Mutating a minibinder against a Flavobacterium response regulator receiver domain

The target is a Flavobacterium protein containing a response regulator receiver domain, and the sequence used here may cover only one domain of it. Its site is a helical face bordered by loops, and the binder is a helical miniprotein of 94 residues. All structures and binding effects described here come from computation, and none from experiment.

Target sequence: MQTNASILLIEDNLIDQLITTKLLKKTFENFHYHVVNDGKEGMDWLNAINYNSIEHLIILLDIKMPGMDGFEFLNNYDALSEELKNKTEIYMLSSTLDPNDLKKANENTYVKKLFNKPLSVDQFVEIIMH

Starting binder sequence: DALFERVIRLLLELLYSDDYAYENYGEGREDFGAREAKLRRQLRSEDMYKIVEFILKYLNSDDDDEEFRRRRRRLRRRGRSAAERFLARARRRQ

Structure prediction before any mutation:
């Protein structure tokens, strides 16, 4: 996976941003990495991109964020074009195993899987090899 | 606390490194002071052992690109000393 493959990290915690991006980029340097600070910035990014220039998009979505949180982001994502959705996979990240959040993530058809933070290299291999 | 301040500086260097700047599309150029204040607030609520271990792991990784290797060596010298002092102090406290 060399060109036009992108990762969008939606994460408000700067330390978690660093842990995730620096560890992943060290191993998977051929992805284009993008970081935004909350769900609204994530939606703004998605509305601004030329999705014809993207072959594959992986969204790493934190659940708990101020303002638009991860589940509110998914509600707004539902209204985006099917062409973008067909190129996109969404994985949620959680620092806790709150049963309510696990249930909501499992019930959302856009969420492929939920992982504990920090996302490990092994878990990311699972994402890209499935 | 001198260790806390050194860790903040290292994290800021990582946040404003060239590769991280490319990764932060759509950011809208946050005020540097506001971002530093956010980082300080978030670091106070984190497990310092976890952060220090991440820094050491990241700085010790292999990299064949000579430009990145030079940059990493510089960060490594500054960050490694601070991180090792933190771990040594933490071990004594139990």
């Amino acid at each position: 996976m060399q060109t036009n493959a992108s990762i969008l990290l939606i994460e408000d915690n700067l330390i978690d941003q660093l842990i995730t991006t620096k560890l992943l980029k060290k191993t998977f340097e051929n992805f284009h990495y993008h970081v935004v600070n909350d769900g609204k910035e994530g939606m703004d990014w998605l509305n601004a991109i030329n999705y014809n220039s993207i072959e594959h998009l992986i969204i790493l979505l934190d659940i708990k964020m101020p303002g638009m949180d991860g589940f509110e982001f998914l509600n707004n994502y539902d209204a985006l074009s099917e062409e973008l959705k067909n190129k996109t996979e969404i994985y949620m990240l959680s620092s806790t195993l709150d049963p309510n959040d696990l249930k909501k993530a499992n019930e959302n058809t856009y969420v492929k899987k939920l992982f504990n933070k920090p996302l490990s290299v092994d878990q990311f291999v699972e994402i890209i090899m499935h | 606390d001198a260790l806390f301040e050194r860790v903040i500086r290292l994290l800021l260097e990582l946040l404003y490194s060239d590769d991280y700047a490319y990764e932060n599309y759509g950011e809208g150029r946050e005020d540097f002071g506001a971002r530093e204040a956010k980082l300080r607030r978030q670091l106070r609520s984190e497990d310092m052992y976890k952060i220090v271990e991440f820094i050491l792991k990241y700085l010790n990784s292999d990299d064949d690109d000579e430009e990145f290797r030079r940059r990493r060596r510089r960060l490594r010298r500054r960050g490694r000393s601070a991180a090792e002092r933190f771990l040594a102090r933490a071990r004594r406290r139990q």

The target helix presents hydrophobic L14, I15, L18, I19 and L23 alongside charged D16, K22 and K26. Nearby lie V121 and the loop residues N13, S95 and K117 to S120. Each design adds mutations to the reference, the best binder so far, which at first is the starting sequence.

Under L11Q+N24L+E46P, predicted affinity for the target goes down, and the start remains the reference. In the binder, L11 of helix 1 rests against target I15 and L18, N24 of helix 2 grazes target V35, and E46 of helix 4 hydrogen-bonds to target N13. The mutant has no reliable placement. A polar glutamine on a hydrophobic patch or a proline in a helix could each be responsible.

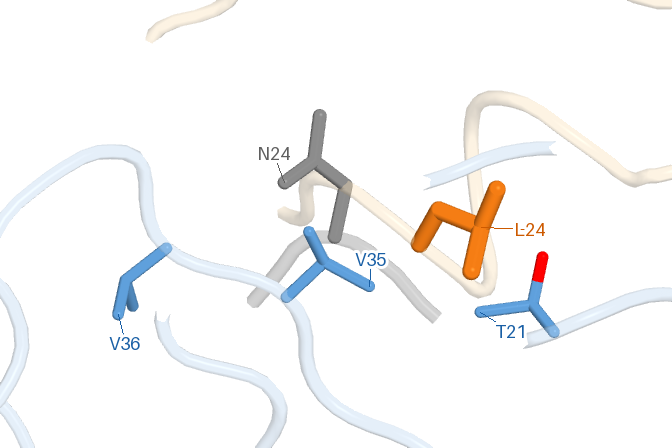
N24L near target T21, V35 and V36, with the old side chain in gray, the new one in orange and target residues in blue. Here and below, any dashes link polar atoms that lie close in one sampled model; only those that persist from model to model count as bonds in the text.

The modelled outcome of L11F+Y20F+Y49N for engagement of the target is an improvement, and this design becomes the reference. The binder adopts a different pose, in which F11 keeps target I15 and L18 and also reaches I19. In helix 2, F20 gives up the tyrosine's contacts with target Q17, L18 and K22, while position 49 in helix 4 makes no lasting contact before or after. Wider hydrophobic coverage by the ring is a plausible cause, though it is not tested alone.

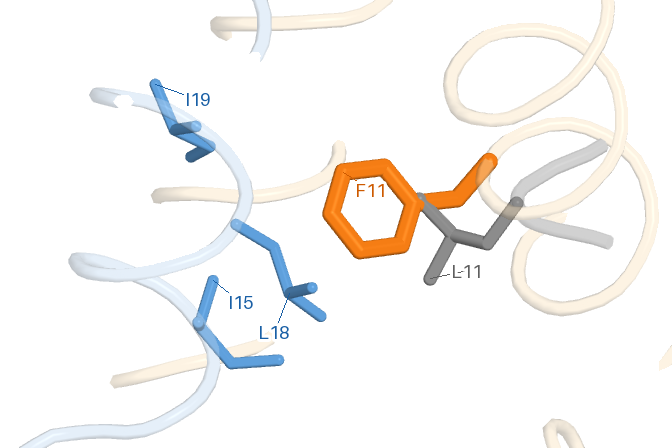
L11F with target I15, L18 and I19, the old binder overlaid on the new pose.

Basically, L14Y+D18N+R44Y pushes predicted binding sharply downward, so the reference stays. The backbone of binder L14, in helix 1, hydrogen-bonds to target K22, and the binder's loop residues D18 and R44 form salt bridges with target K22 and D12 respectively. Removing both charges may explain why the mutant cannot be placed with confidence.

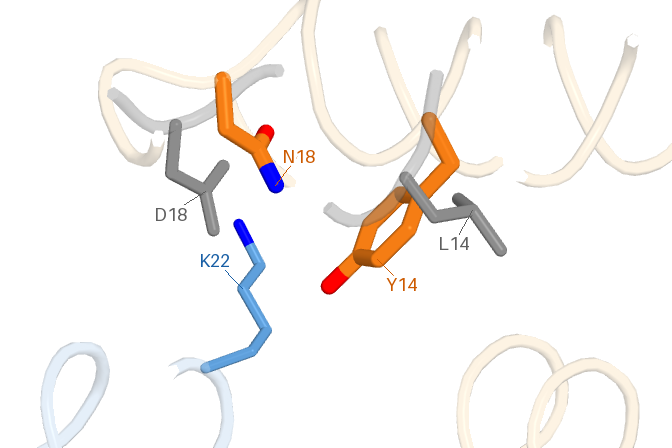
L14Y+D18N near target K22, overlaid on the earlier design's pose.

Following D18L+I51V+D63E, the target is expected to be bound far worse than by the reference, which is kept. No dependable complex emerges. Leucine cannot replace the D18 salt bridge to target K22, and valine shortens the helix 4 side chain that meets target I15. Binder D63, in a loop, only brushes target K26, so the other mutations are likelier causes.

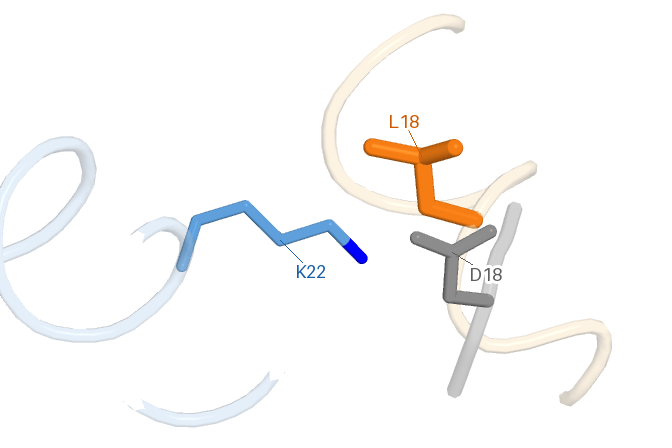
D18L beside target K22.

Under K50R+K57Q+Y58Q, all in helix 4, computed affinity goes up, giving a new reference. Binder R50 keeps the lysine's salt bridge to target D16 and extends to K117 and P118. Binder Q57 gains light contact with target L23, L119 and V121, and Q58 skims L23 and K26 where the tyrosine skimmed K22. As the pose shifts, binder E53 meets target P118 and binder R44 loses target D12. The group probably helps by engaging the loop around P118.

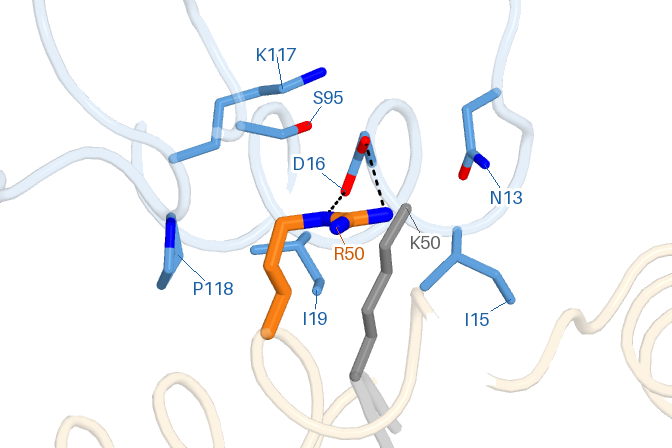
K50R among target residues including D16, K117 and P118.

The predicted outcome of L14V for engagement is a loss, and the mutation is dropped. The backbone hydrogen bond from this binder position to target K22 gives way to a glancing contact. Valine branches close to the backbone and suits helices less than leucine does, so it may distort helix 1 locally.

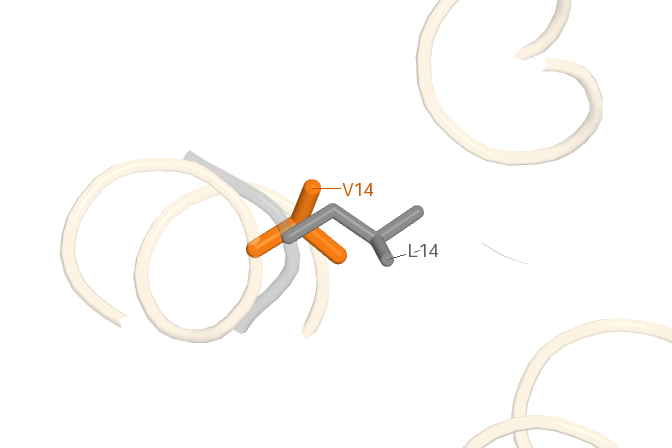
L14V, with no target residue close enough to be drawn.

Basically, L39I pushes modelled binding upward, and it joins the reference. In binder helix 3, the leucine touches target I15, whereas the isoleucine touches both I15 and L18. The two side chains are equal in size and similarly hydrophobic, so the gain probably comes from shape.

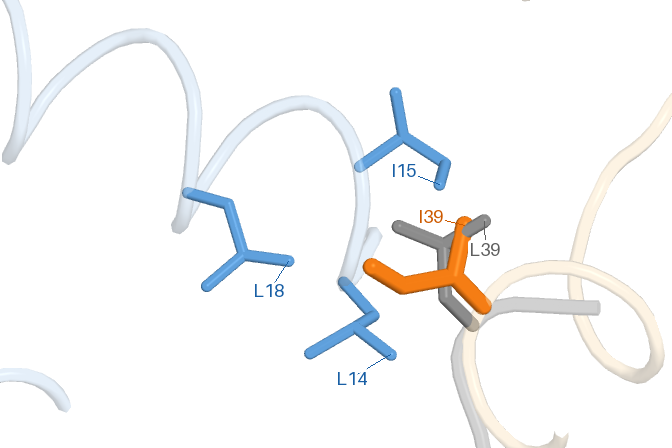
L39I against target L14, I15 and L18.

Following L14V+N24M+K38R, the target is predicted to be bound about as well as by the reference, which stays. Binder position 24 has no steady contact, and R38 in helix 3 lies against target L14 as the lysine does. Binder Q57 gains a hydrogen bond to the backbone of target V121. In this reference, binder L14 already only grazes target K22, which may be why valine now carries no evident net cost.

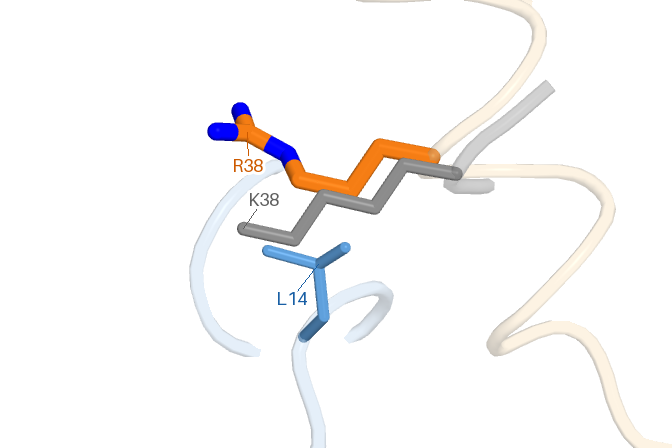
K38R beside target L14.

Under Q58Y, predicted affinity holds about steady, and the glutamine is kept. The restored tyrosine in helix 4 leans on target K22 and K26. Binder Q57 settles against target L23 and hydrogen-bonds to the V121 backbone, and binder S61 hydrogen-bonds to target K26. However, binder D18 loses its salt bridge to target K22, so gains and losses may cancel.

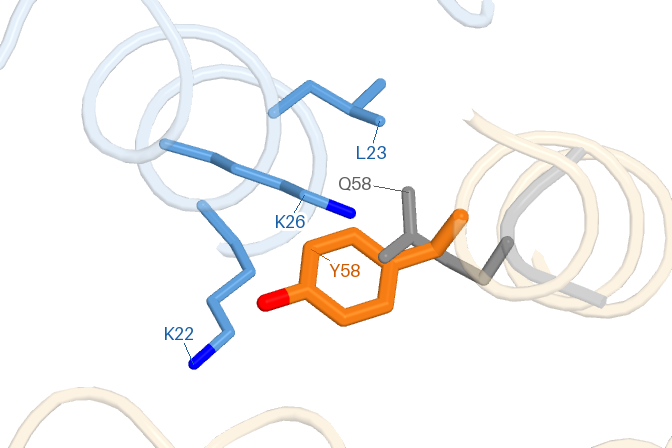
Q58Y with target K22, L23 and K26.

The computed outcome of I39T+D47F+Q57R for engagement is a large loss, leaving the reference unchanged. The mutant finds no credible pose. Threonine puts a hydroxyl where binder I39 covers target I15 and L18. In helix 4, phenylalanine cannot make the D47 hydrogen bond to target N13, and arginine adds bulk and charge where Q57 lightly meets target L23 and L119 to V121. Any of these could contribute.

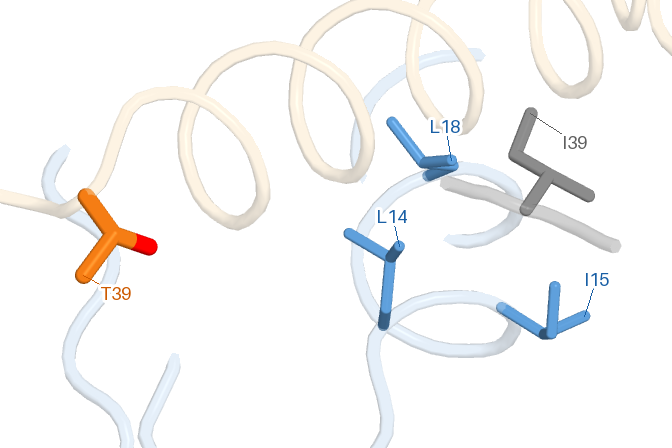
I39T near target L14, I15 and L18, overlaid on the earlier design's pose.

Basically, S17Q leaves predicted binding about where it is, and it is not carried forward. Both side chains at this binder loop position only skim target K22, consistent with a peripheral role.

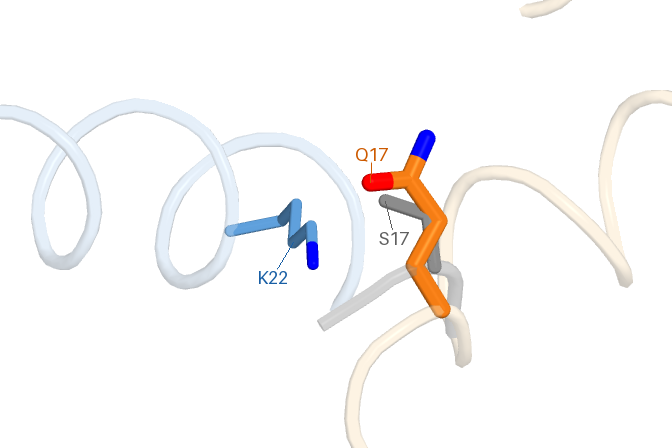
S17Q near target K22.

Following L14K+L15F+E53D, the target is expected to be bound much worse than by the reference, which stands. Binder L15, in helix 1, nestles against target L18 and K22 and hydrogen-bonds to K22 through its backbone, while E53 in helix 4 meets target P118. The mutant's placement is uncertain. Phenylalanine may fit poorly, the new lysine may repel target K22, and aspartate may fall short of P118.

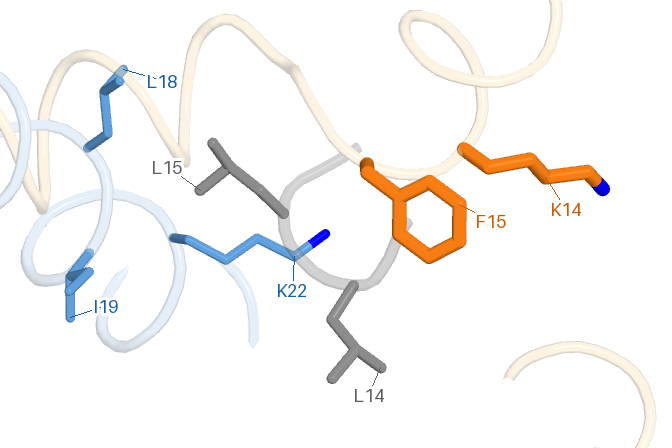
L14K+L15F near target L18, I19 and K22, overlaid on the earlier design's pose.

Under Q57L, modelled affinity goes down, so the glutamine stays. The pose shifts, and light contacts with target L23, L119, S120 and V121 are exchanged for a faint one with P118. Despite its hydrophobic neighbours, this helix 4 position may prefer a polar group facing the target's backbone.

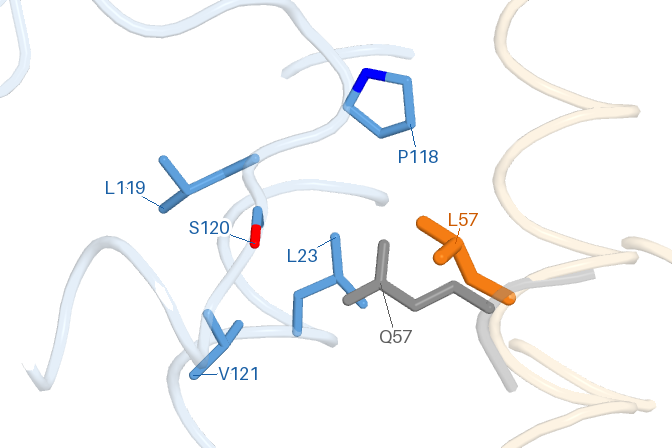
Q57L with target L23 and P118 to V121.

The predicted outcome of L14V+E23Q+S61E for engagement is essentially no change, and the reference is retained. Binder position 14 still grazes target K22, and position 23 in helix 2 has no steady contact. E61, in a binder loop, forms a new salt bridge with target K26, yet the design gains nothing overall, perhaps because exposed charges interact nearly as well with water.

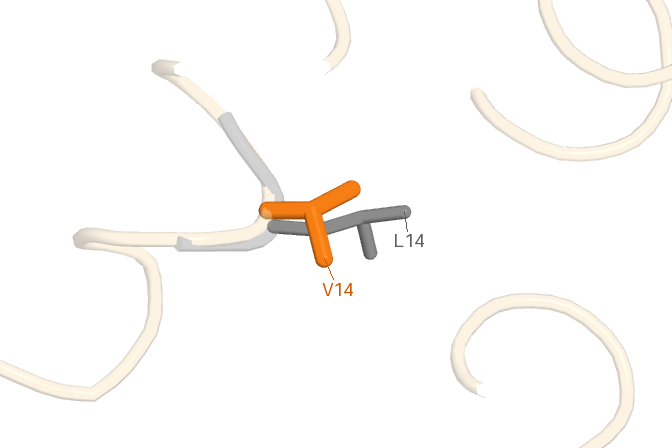
L14V, shown without target residues because none is close enough.

Basically, L14F+L15F+L43F pushes computed binding steeply downward, and it is discarded. Binder F14 still grazes target K22 and F43, in a loop, still meets target I15, but F15 loses target L18 and the backbone bond to K22. The pose shifts, separating binder D18, I39 and D47 from target K22, I15 and N13 respectively. New contacts with target L14, L18 and V35 do not compensate, suggesting that the added bulk unseats the binder.

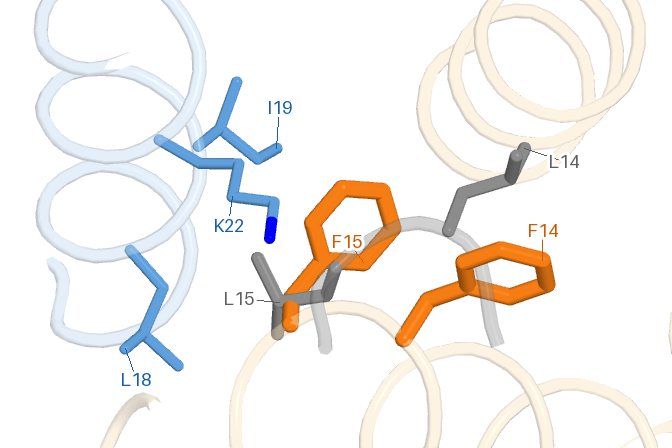
L14F+L15F with target L18, I19 and K22.

Following Y25F, the target is predicted to be bound about as well as by the reference, so the tyrosine stays. Neither ring at this binder loop position touches the target consistently, leaving the hydroxyl little apparent role in binding.

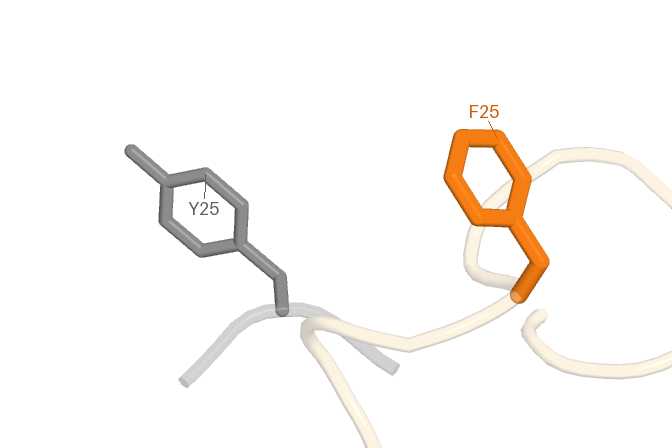
Y25F with the old binder overlaid on the new pose and no target residue near enough to draw.

Under Q57I, predicted affinity goes down sharply, and the reference holds. The glutamine's light contacts with target L23 and L119 to V121 give way to a complex that cannot be modelled reliably. Like leucine, isoleucine lacks a polar tip, and its branching near the backbone may fit helix 4 worse still.

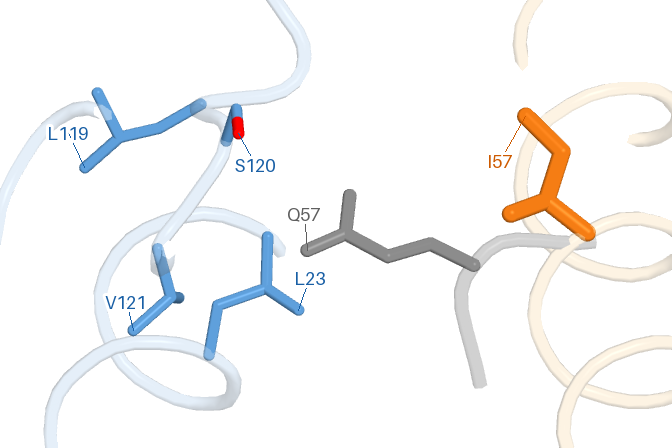
Q57I near target L23, L119, S120 and V121.

The modelled outcome of I39L+L43F+D63N for engagement is a large loss, and none of these mutations is kept. Binder L39 meets target L14 and L18 instead of I15 and L18, and F43 also loses target I15. Loop position 63 has no steady contact either way. Poorer coverage of target I15 is the likeliest explanation.

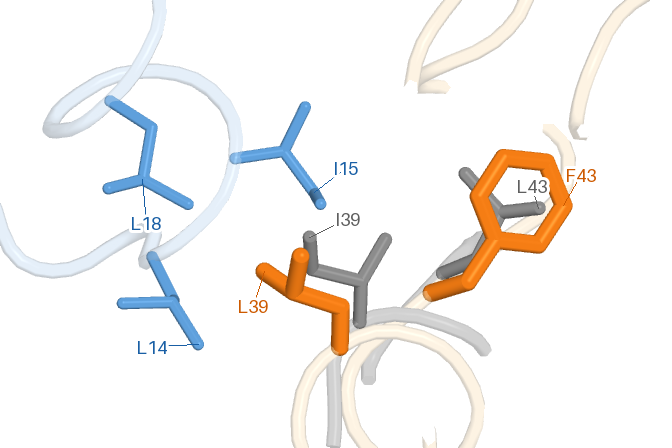
I39L+L43F with target L14, I15 and L18.

Basically, Q42R+R50L+I51K pushes predicted binding far downward, leaving the reference in place. Binder Q42, in helix 3, lies against target L14. In helix 4, R50 pairs with target D16 and reaches S95, K117 and P118, while I51 covers target I15. The mutations remove that salt bridge and bring charges to hydrophobic surface, which may be why no trustworthy pose results.

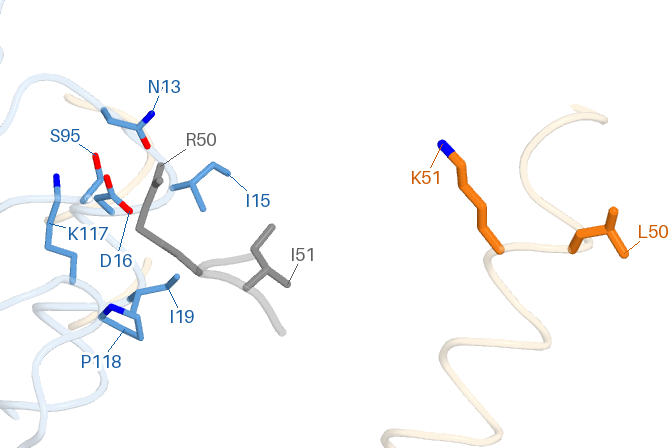
R50L+I51K near target residues including I15, D16 and P118, overlaid on the earlier design's pose.

The best design overall carries L11F+Y20F+L39I+Y49N+K50R+K57Q+Y58Q. It is predicted to bind far better than the start, with a confidently modelled interface.

Final binder sequence: DALFERVIRLFLELLYSDDFAYENYGEGREDFGAREAKIRRQLRSEDMNRIVEFILQQLNSDDDDEEFRRRRRRLRRRGRSAAERFLARARRRQ

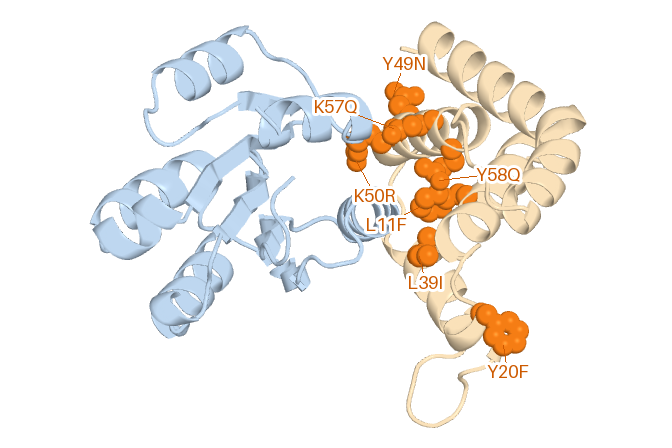
The whole final complex, with the target in pale blue, the binder in pale orange and side chains that differ from the start as orange spheres.

The predictions favor a binder that covers target I15, L18, I19 and L23 with well-fitted hydrophobic side chains: aromatic F11 and F54, and aliphatic L15, I39, L43 and I51. Binder K38 and Q42 flank target L14. Around this core, the favored design places an acid at position 18 for target K22, a hydrogen-bonding aspartate at 47 for N13, an arginine at 50 for D16 and the nearby loop, and a glutamate at 53 against P118. Single mutations give the clearest support for isoleucine over leucine at 39 and for glutamine over leucine or isoleucine at 57.

The predictions disfavor aliphatic side chains at binder position 57. Less certainly, since the evidence comes from combined mutations, they also disfavor phenylalanine at 15 or 43, polar or charged replacements in the hydrophobic core, and removal of the charges at 18 and 50. Added contacts with target K26 bring no net predicted gain.